Reshaping a nanobody against a methyltransferase small domain-containing protein

The target, a methyltransferase small domain-containing protein, has this sequence: MSSTNRGTVRNADDYYVTPQTMIDTFLSHFLVEFSLPKDSVILDPSAGGCDKHEASYPAVLAQYGFNRVDSWDIREDSRAECKGIDFTNPNTIHPFSYDAVITNPPFKLADEFTYQALEMVREGGFVVMLQRLNWLGSQKRHAMWQELPLVAVFVHSKRPGFNPEKPNLTDSTEYAHFVFCKGAEPDARLFVI

The starting nanobody has this sequence: EVQLVESGGGLVQPGGSLRLSCAASGFTISSYDMSWVRQAPGKGLEWIGRIYRAGFILYNPSLKSLVTISRDNSKNTLYLQMNSLRAEDTATYYCARTPNTLRRGGNAQIIWGQGTTVTVSS

Co-folded model of the target and the binder:
Amino acid sequence: MSSTNRGTVRNADDYYVTPQTMIDTFLSHFLVEFSLPKDSVILDPSAGGCDKHEASYPAVLAQYGFNRVDSWDIREDSRAECKGIDFTNPNTIHPFSYDAVITNPPFKLADEFTYQALEMVREGGFVVMLQRLNWLGSQKRHAMWQELPLVAVFVHSKRPGFNPEKPNLTDSTEYAHFVFCKGAEPDARLFVI
Amino acid sequence: EVQLVESGGGLVQPGGSLRLSCAASGFTISSYDMSWVRQAPGKGLEWIGRIYRAGFILYNPSLKSLVTISRDNSKNTLYLQMNSLRAEDTATYYCARTPNTLRRGGNAQIIWGQGTTVTVSS
């Protein structure tokens, strides 16, 4: 059962590397459909997940001309930076605003990362999460999907291999980049890329 | 008409626990995002957590292990459970109805409760 082995790969987070070709495929389609100016300030809050490998999203974003990319680790230390700004004053509950948050979150934290990222972007800002396609298909998340401002799902035809030590071992399921837009009407479009 | 009334504060010894209540009237709490915020004497406001309409809860990460937010829709009441209290948790605790920031909403105003004071002291 290939799906049961994904937990083992996730338990070795220092080997979990998003393929740059997958990010390139997403960005080449996303930037056709949505406006994200090159001077945008972008956050990858899970970029410090593997000490052995470069942060994949910042590297590919730089190739597309995005030179204002912050990279954080959302574990204990990165939480202090995000939350310290948000809760010191009612007028600063919505303070510091990124133009986009783009990341591959830890599998078990995808919901939390999405809600946190939507607090951290400006009105009209984008939140992009790489996640398994079956994220949509959970009864426990039904109410979440009625609430979140999902505007696009970019489904990857090619299944990824996240373990750089076993490059031919692809995941057993389909992945997509889920695109949310803060404050948007629910008008999700489906793309196969 | 729209009101939030906190209760359950008081004096508690270090290591103790308290549950604060926030009774809402004039609106249905499950239709809005709700928050807990505290203010220590002489300090600014510190965000504790937010519960979204769908029931997801975001916590201040520095407080996440110490607090639990819950909502009882049948009583139109929001709760804050606090455990292992320390002197630094002495504060006035407020509940708030906060604007929906996820999708376009109609009401952008924060509605604050009166606050309830928690004193942690031996």
């Amino acid at each position: 059962m290939s799906s049961t082995n994904r937990g083992t790969v996730r338990n070795a987070d220092d080997y979990y590397v998003t393929p740059q070709t997958m990010i390139d495929t997403f960005l080449s389609h996303f930037l056709v459909e949505f406006s994200l100016p090159k001077d945008s300030v972008i956050l990858d809050p899970s970029a410090g997940g593997c000490d052995k490998h470069e942060a994949s999203y910042p590297a590919v974003l730089a190739q597309y001309g995005f030179n204002r990319v912050d990279s954080w680790d959302i574990r204990e230390d990165s939480r202090a930076e995000c939350k310290g700004i948000d809760f010191t004053n009612p007028n600063t509950i919505h303070p510091f605003s990124y133009d986009a948050v783009i990341t591959n979150p830890p599998f078990k934290l995808a919901d939390e990362f999405t809600y946190q990222a939507l607090e951290m972007v400006r009105e009209g800002g984008f939140v992009v999460m790489l996640q398994r396609l079956n994220w949509l298909g959970s009864q426990k998340r039904h109410a979440m999907w009625q609430e979140l401002p999902l505007v696009a799902v970019f489904v990857h035809s090619k299944r990824p291999g996240f373990n750089p030590e076993k490059p031919n071992l692809t995941d057993s399921t389909e992945y997509a980049h889920f695109v949310f837009c803060k404050g948007a009407e629910p008008d999700a479009r489906l793309f196969v890329i | 008409e729209v009101q939030l009334v906190e209760s359950g504060g008081g004096l508690v010894q270090p290591g103790g626990s308290l549950r604060l209540s926030c009774a809402a009237s004039g609106f249905t709490i499950s239709s809005y995002d709700m928050s807990w915020v505290r203010q220590a004497p002489g300090k600014g406001l510190e965000w504790i957590g937010r519960i979204y309409r769908a029931g997801f809860i975001l916590y201040n990460p520095s407080l996440k292990s110490l607090v639990t937010i819950s909502r009882d829709n049948s009583k139109n009441t929001l709760y804050l459970q606090m455990n292992s209290l320390r002197a630094e948790d002495t504060a006035t605790y407020y509940c708030a109805r906060t604007p929906n920031t996820l999708r376009r909403g109609g009401n952008a105003q924060i509605i604050w409760g009166q606050g309830t004071t928690v004193t942690v002291s031996s």

The site centres on two helical stretches of the target, one bearing Tyr115 and Glu119, the other Glu147, beside a loop running from Gly183 to Pro186. The nanobody's CDR2 lies across the helices, while CDR3 reaches the loop. All structures and outcomes here are computed predictions, not experimental measurements.

Each variant is built on the best design so far, called the template, and compared with it. Numbering is sequential along each chain, not by an antibody scheme. Substituted residues belong to the binder, and the partners they touch belong to the target.

The first variant changes Tyr52 to Leu and Tyr59 to Asn in CDR2. Tyr52 rests against Tyr115 and hydrogen-bonds to Glu119, while Tyr59 has no steady partner. Predicted binding deteriorates sharply, and the nanobody cannot be placed reliably. Leucine's lack of a ring and hydroxyl may be responsible, though the substitutions are not tested apart.

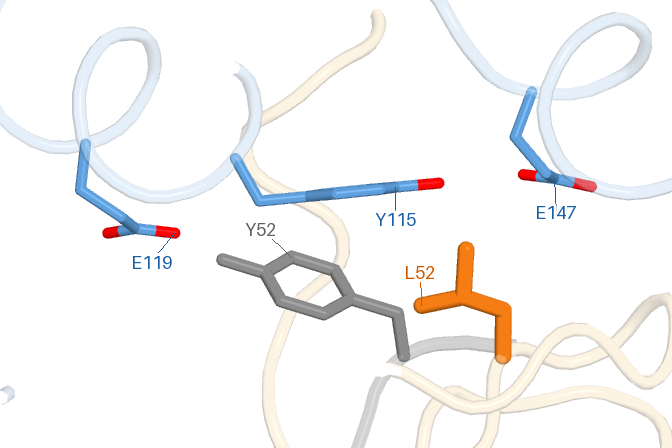
Tyr52 to Leu near Tyr115 and Glu119, with the old side chain gray, the new one orange and target residues blue. Throughout, dashed lines are the polar contacts of just the one model drawn; the text follows the consensus of the predictions, so the two can differ.

Next come Ala54 to Ser, Phe56 to Asn, Leu58 to Lys and, in CDR3, Arg104 to Asn. Ala54 touches Ala143 and Glu147, Phe56 covers Asp111, Glu112 and Tyr115, Leu58 meets Gln116, and Arg104 bonds to Gly183 backbone to backbone. This variant is expected to bind far less tightly than the template. No dependable complex emerges, perhaps because two hydrophobic contact residues turn polar together.

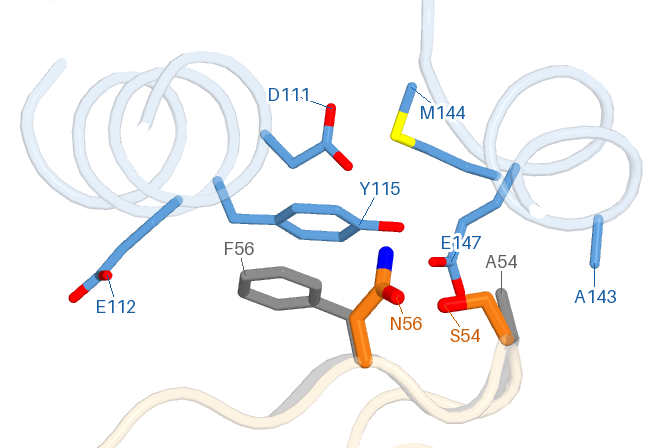
Ala54 to Ser and Phe56 to Asn, overlaid on the earlier pose near target Tyr115 and Ala143.

Arg50 to His and Arg103 to Gly replace a CDR2 salt bridge to Glu119 and a CDR3 residue that touches Pro186 and bonds to the Gln146 backbone. The predicted verdict is an impaired binder. His50 has no steady partner, Gly103 only grazes Gly183 and Ala184, and the nanobody shifts. Its Arg53 gains a salt bridge to Glu147, apparently too little compensation.

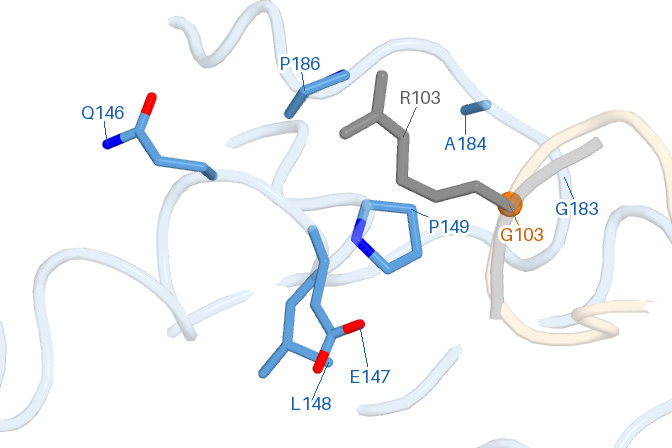
Arg103 to Gly beside target Gln146, Gly183 and Pro186.

Another variant combines Tyr52 to Gln, Arg53 to Phe, Phe56 to Trp and Arg103 to Gln. Both old rings touch Tyr115, the Arg53 backbone bonds to Glu147, and Arg103 reaches Gln146. Binding probably deteriorates greatly, according to the model. With no trustworthy placement, disruption around Tyr115 is only a possible cause.

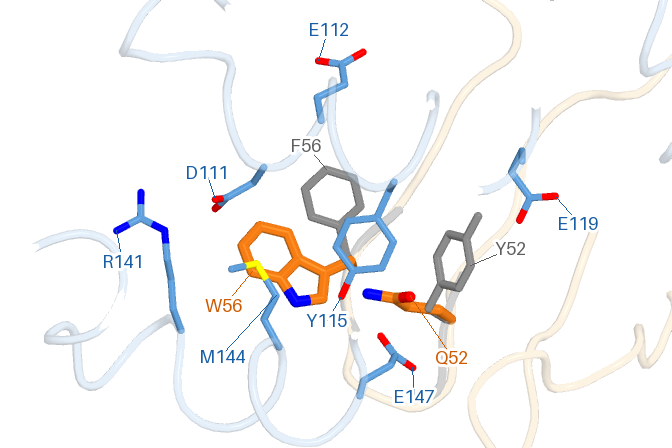
Phe56 to Trp and Tyr52 to Gln, overlaid on the earlier pose near target Tyr115 and Glu119.

Phe56 to Ala trims the ring lying over Asp111, Glu112 and Tyr115 to a methyl group. Taken alone, it is predicted to weaken binding greatly. The complex becomes uncertain, suggesting that this patch needs a larger nonpolar cover.

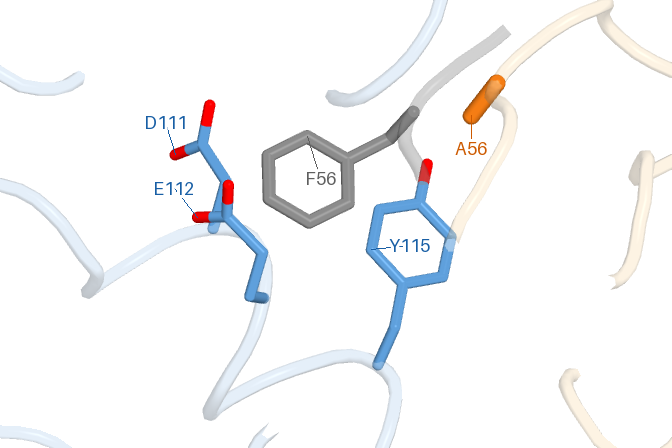
Phe56 to Ala beside target Asp111, Glu112 and Tyr115.

Phe56 to Leu offers the same patch a branched aliphatic chain. The computed verdict is an improved binder, which becomes the template. Leu56 keeps the ring's partners, so hydrophobic bulk seems to suffice without aromaticity. Elsewhere, target Glu147 gains a salt bridge from binder Arg53 and a hydrogen bond from binder Asn100, while losing its bond to the Ala54 backbone.

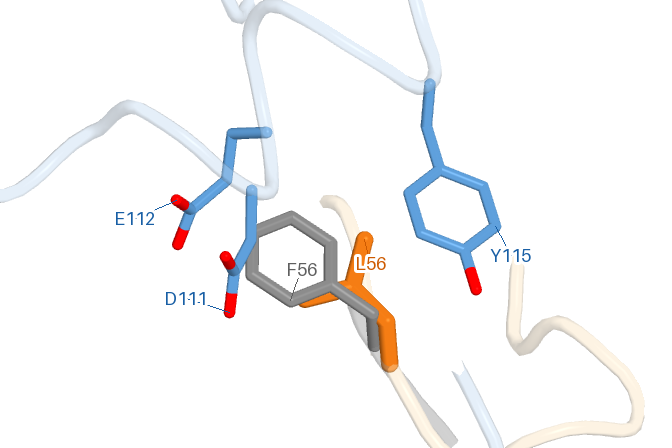
Phe56 to Leu beside target Asp111, Glu112 and Tyr115.

The next substitutions are Tyr52 to Gln, Arg53 to Thr, Tyr59 to Phe and Arg104 to Glu. Tyr52 bonds to Glu119, Tyr59 skims the loop around Asn89, and the arginines pair with Glu147 and Glu123, respectively. Modelled binding deteriorates steeply, leaving no credible arrangement. Removing positive charges and adding a negative one plausibly suits this acidic surface poorly, as may losing Tyr52.

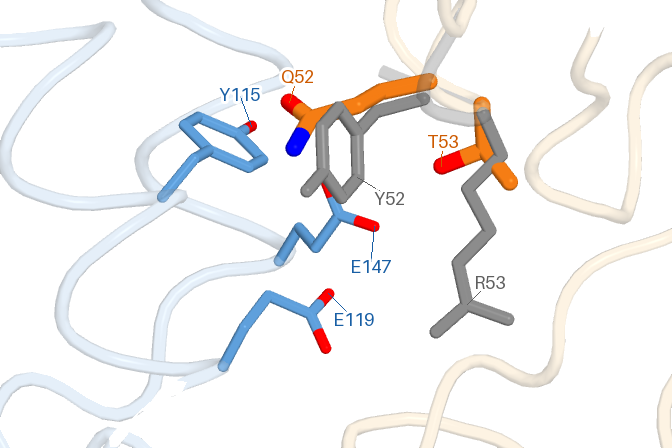
Tyr52 to Gln and Arg53 to Thr, overlaid on the earlier pose near target Tyr115, Glu119 and Glu147.

Ala54 to Ser now accompanies Leu102 to Phe in CDR3. Ala54 touches Ala143 and Glu147, while Leu102 sits among Tyr115, Leu118, Glu147 and Leu148. The variant is expected to bind more tightly than the template, and both substitutions carry forward. Ser54 hydrogen-bonds to Tyr115, and Phe102 exchanges Glu147 for Glu119 and Pro149. The added hydroxyl, fuller packing or both may outweigh the lost links from binder Thr101 to Glu119 and Arg104 to Glu123.

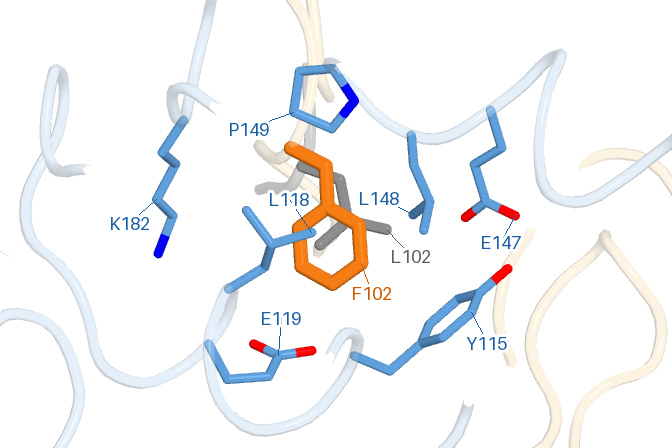
Leu102 to Phe among target Tyr115, Leu118, Leu148 and Pro149.

Arg50 to Thr, Ser54 to Ile, Leu56 to Arg and Arg103 to Lys follow. The old residues engage Glu119, Tyr115, the Asp111 patch and Glu185, respectively. The prediction is a severely impaired binder with no settled position. A lost salt bridge and a charge in place of hydrophobic Leu56 are both plausible causes.

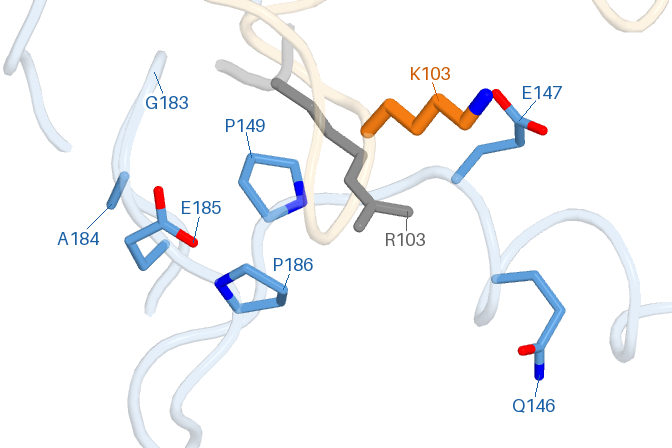
Arg103 to Lys near target Gln146, Glu185 and Pro186.

Another variant takes Arg53 to Trp, Leu58 to Trp, Arg103 to Tyr and Arg104 to Ser. Arg53 touches Glu147, Leu58 meets Glu112 and Gln116, and the CDR3 arginines hold the Gly183 loop. Predicted binding falls steeply. No reliable structure shows why, although the large rings may be hard to accommodate.

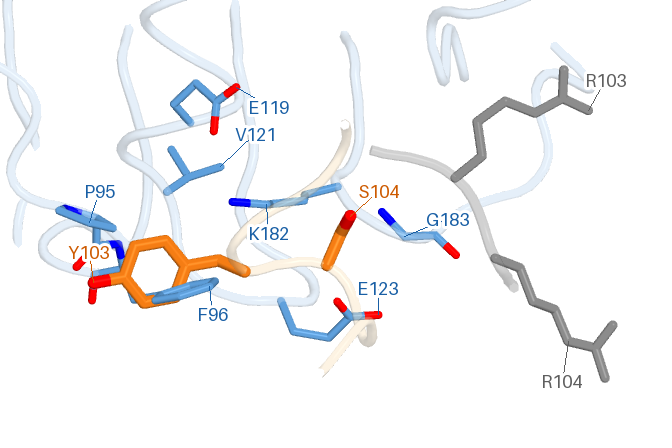
Arg103 to Tyr and Arg104 to Ser, overlaid on the earlier pose with target Phe96, Glu123 and Gly183.

Ser54 to Tyr, Leu56 to Val, Arg103 to Val and Gly106 to Ser come together. Ser54 and Leu56 meet Tyr115, Arg103 spans Gln146 and Pro186, and Gly106 has no steady partner. This variant is modelled as binding far less tightly. Tyr54 lies against Ala143, Gln146 and Glu147 without bonding to Tyr115, Val56 retains only Tyr115, and Val103 and Ser106 make no lasting contact. The backbone bonds from CDR3 to Gly183 also vanish, so the damage is probably spread across both loops.

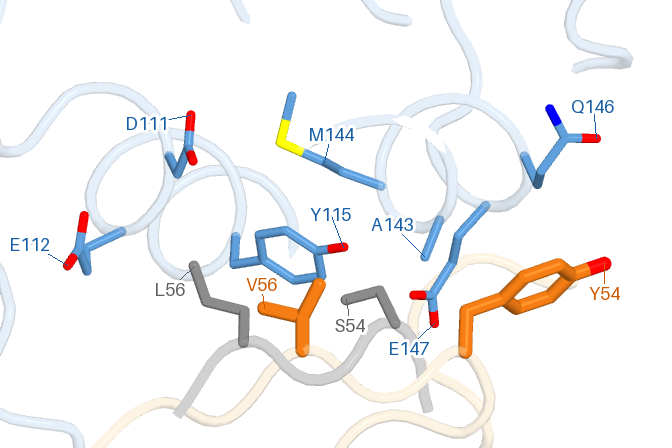
Ser54 to Tyr and Leu56 to Val near target Glu112, Tyr115 and Glu147.

Leu58 to Thr puts a shorter, more polar residue against Glu112 and Gln116. The computed verdict is a greatly impaired binder. Thr58 keeps Glu112 but loses Gln116, and binder Asp33 now lies near the like-charged Glu119. Leucine's nonpolar reach probably matters, since even polar target side chains offer carbon stems to lean on.

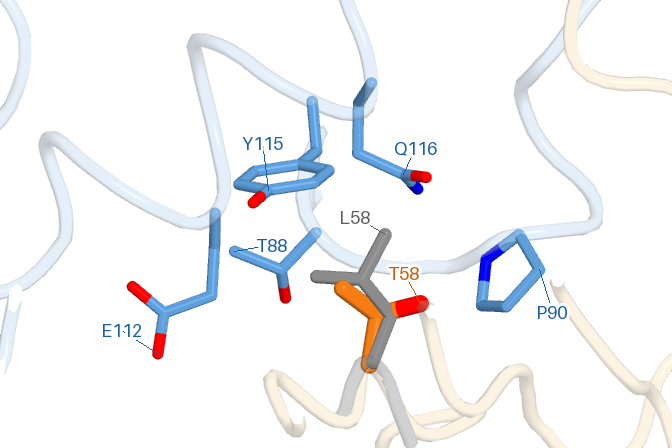
Leu58 to Thr beside target Glu112 and Gln116.

Next are Arg53 to Leu, Leu56 back to Phe, Arg103 to Leu and Ile110 to Gly. Both arginines touch Glu147, Arg103 also pairs with Glu185, Leu56 covers the Asp111 patch, and Ile110 in CDR3 has no steady partner. Predicted binding improves, and all four enter the template. Leu53 bonds to Glu147 through its backbone, Phe56 covers the same patch, and Gly110 stays free. Leu103 settles against Glu147, Pro149 and Pro186, while binder Arg104 gains a backbone bond to Ala184. Leucine's fit against the nonpolar proline rings is an appealing explanation, but its share is not isolated.

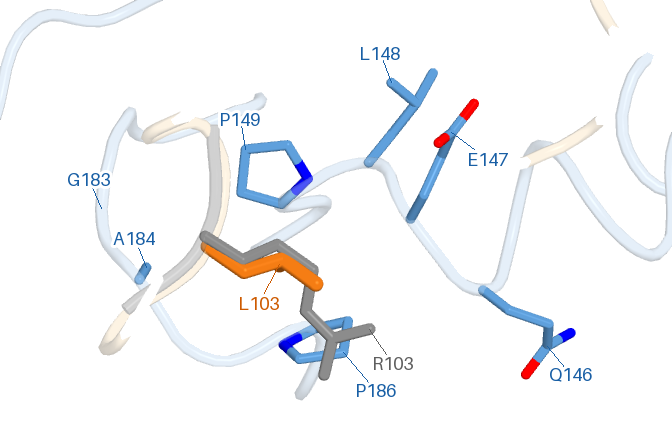
Arg103 to Leu near target Glu147, Pro149 and Pro186.

Asp33 to Thr, in CDR1, removes a negative charge near Glu147. Taken alone, it is expected to loosen binding. Thr33 finds no steady partner, and the binder loses its links from Arg50 to Glu119 and Arg104 to Ala184. Despite the apparent repulsion, Asp33 may help position Arg50.

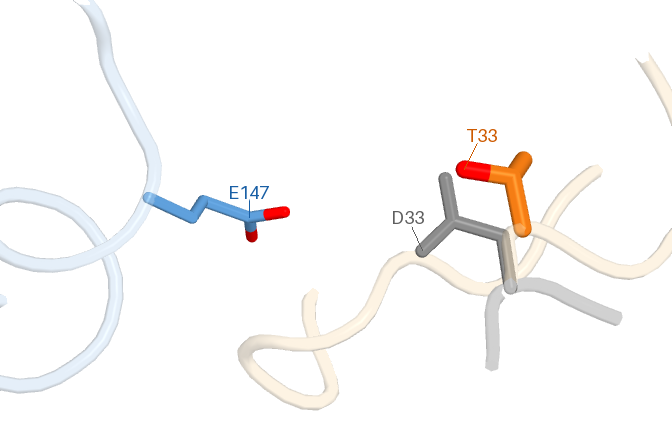
Asp33 to Thr near target Glu147.

Tyr52 to Met, Leu53 to Arg, Ser54 to His and Leu58 to Asn alter CDR2 residues whose partners include Tyr115, Gln116, Glu119 and Glu147. The modelled verdict is a badly impaired binder that cannot be placed with confidence. Arginine served at position 53 in earlier templates, so the other substitutions are likelier causes.

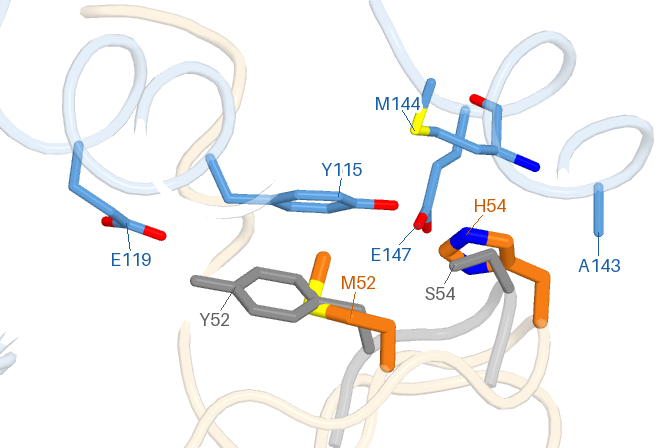
Ser54 to His and Tyr52 to Met, overlaid on the earlier pose near target Tyr115, Glu119 and Glu147.

Leu103 to Tyr brings a ring to the position touching Glu147, Pro149 and Pro186. Computed binding deteriorates sharply. Tyr103 keeps only Glu147, and the neighbouring Arg104 loses its bond to Ala184. The long, flat side chain probably cannot nestle against the prolines as leucine does.

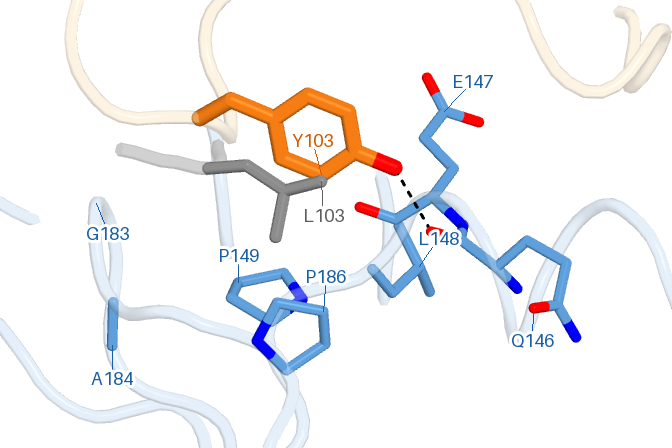
Leu103 to Tyr near target Glu147, Pro149 and Pro186.

Leu53 to Asn changes a residue that bonds to Glu147 through its backbone. This variant is predicted to bind far less tightly than the template. Asn53 keeps that bond, although the link from binder Arg104 to Ala184 disappears. The local contacts do not explain so large a loss.

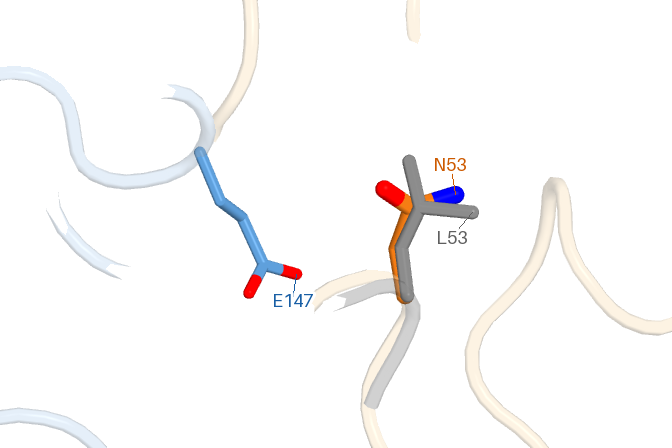
Leu53 to Asn beside target Glu147.

Ser54 to Leu and Phe102 to Tyr replace a residue bonded to Tyr115 and Glu147 and a ring seated by Leu118, Leu148 and Pro149. The predicted verdict is a much poorer binder. Leu54 touches Tyr115, Glu147 and Leu148 without hydrogen bonds, Tyr102 loses Glu119 and Pro149, and binder Tyr52 no longer bonds to Glu119. Removing a paired hydroxyl or adding one in nonpolar surroundings could each be costly.

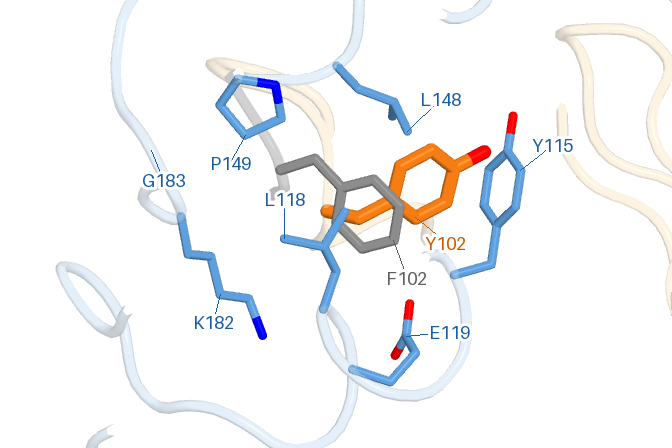
Phe102 to Tyr among target Tyr115, Leu118, Leu148 and Pro149.

The best design overall carries Arg53 to Leu, Ala54 to Ser, Leu102 to Phe, Arg103 to Leu and Ile110 to Gly. It is predicted to bind far better than the starting nanobody, with a confidently modelled interface.

Its sequence is: EVQLVESGGGLVQPGGSLRLSCAASGFTISSYDMSWVRQAPGKGLEWIGRIYLSGFILYNPSLKSLVTISRDNSKNTLYLQMNSLRAEDTATYYCARTPNTFLRGGNAQGIWGQGTTVTVSS

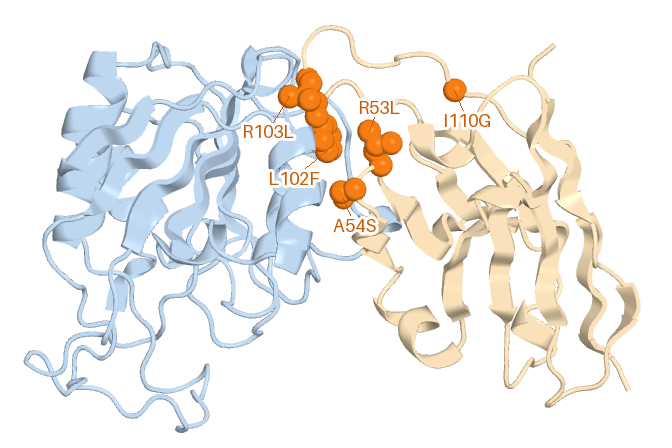
The final complex, with the target pale blue, the binder pale orange and side chains that differ from the start as orange spheres.

Against this target, the predictions favor hydrophobic cover around Tyr115, edged with polar bonds. In the binder's CDR2, that means Arg50 and Tyr52 engaging Glu119, leucine rather than asparagine at 53, a small residue such as serine at 54, leucine or phenylalanine at 56, and leucine at 58. In CDR3, they favor Phe102 against Leu118 and Leu148, Leu103 against Pro149 and Pro186, and a backbone placed to bond with Gly183 and Ala184.

They disfavor trimming binder position 56 to alanine or 58 to threonine, putting tyrosine at 103, and replacing Asp33 merely because it sits near another acid. Bulky residues at 54 and replacements for Tyr52 also look unfavorable, though that evidence comes only from combined substitutions.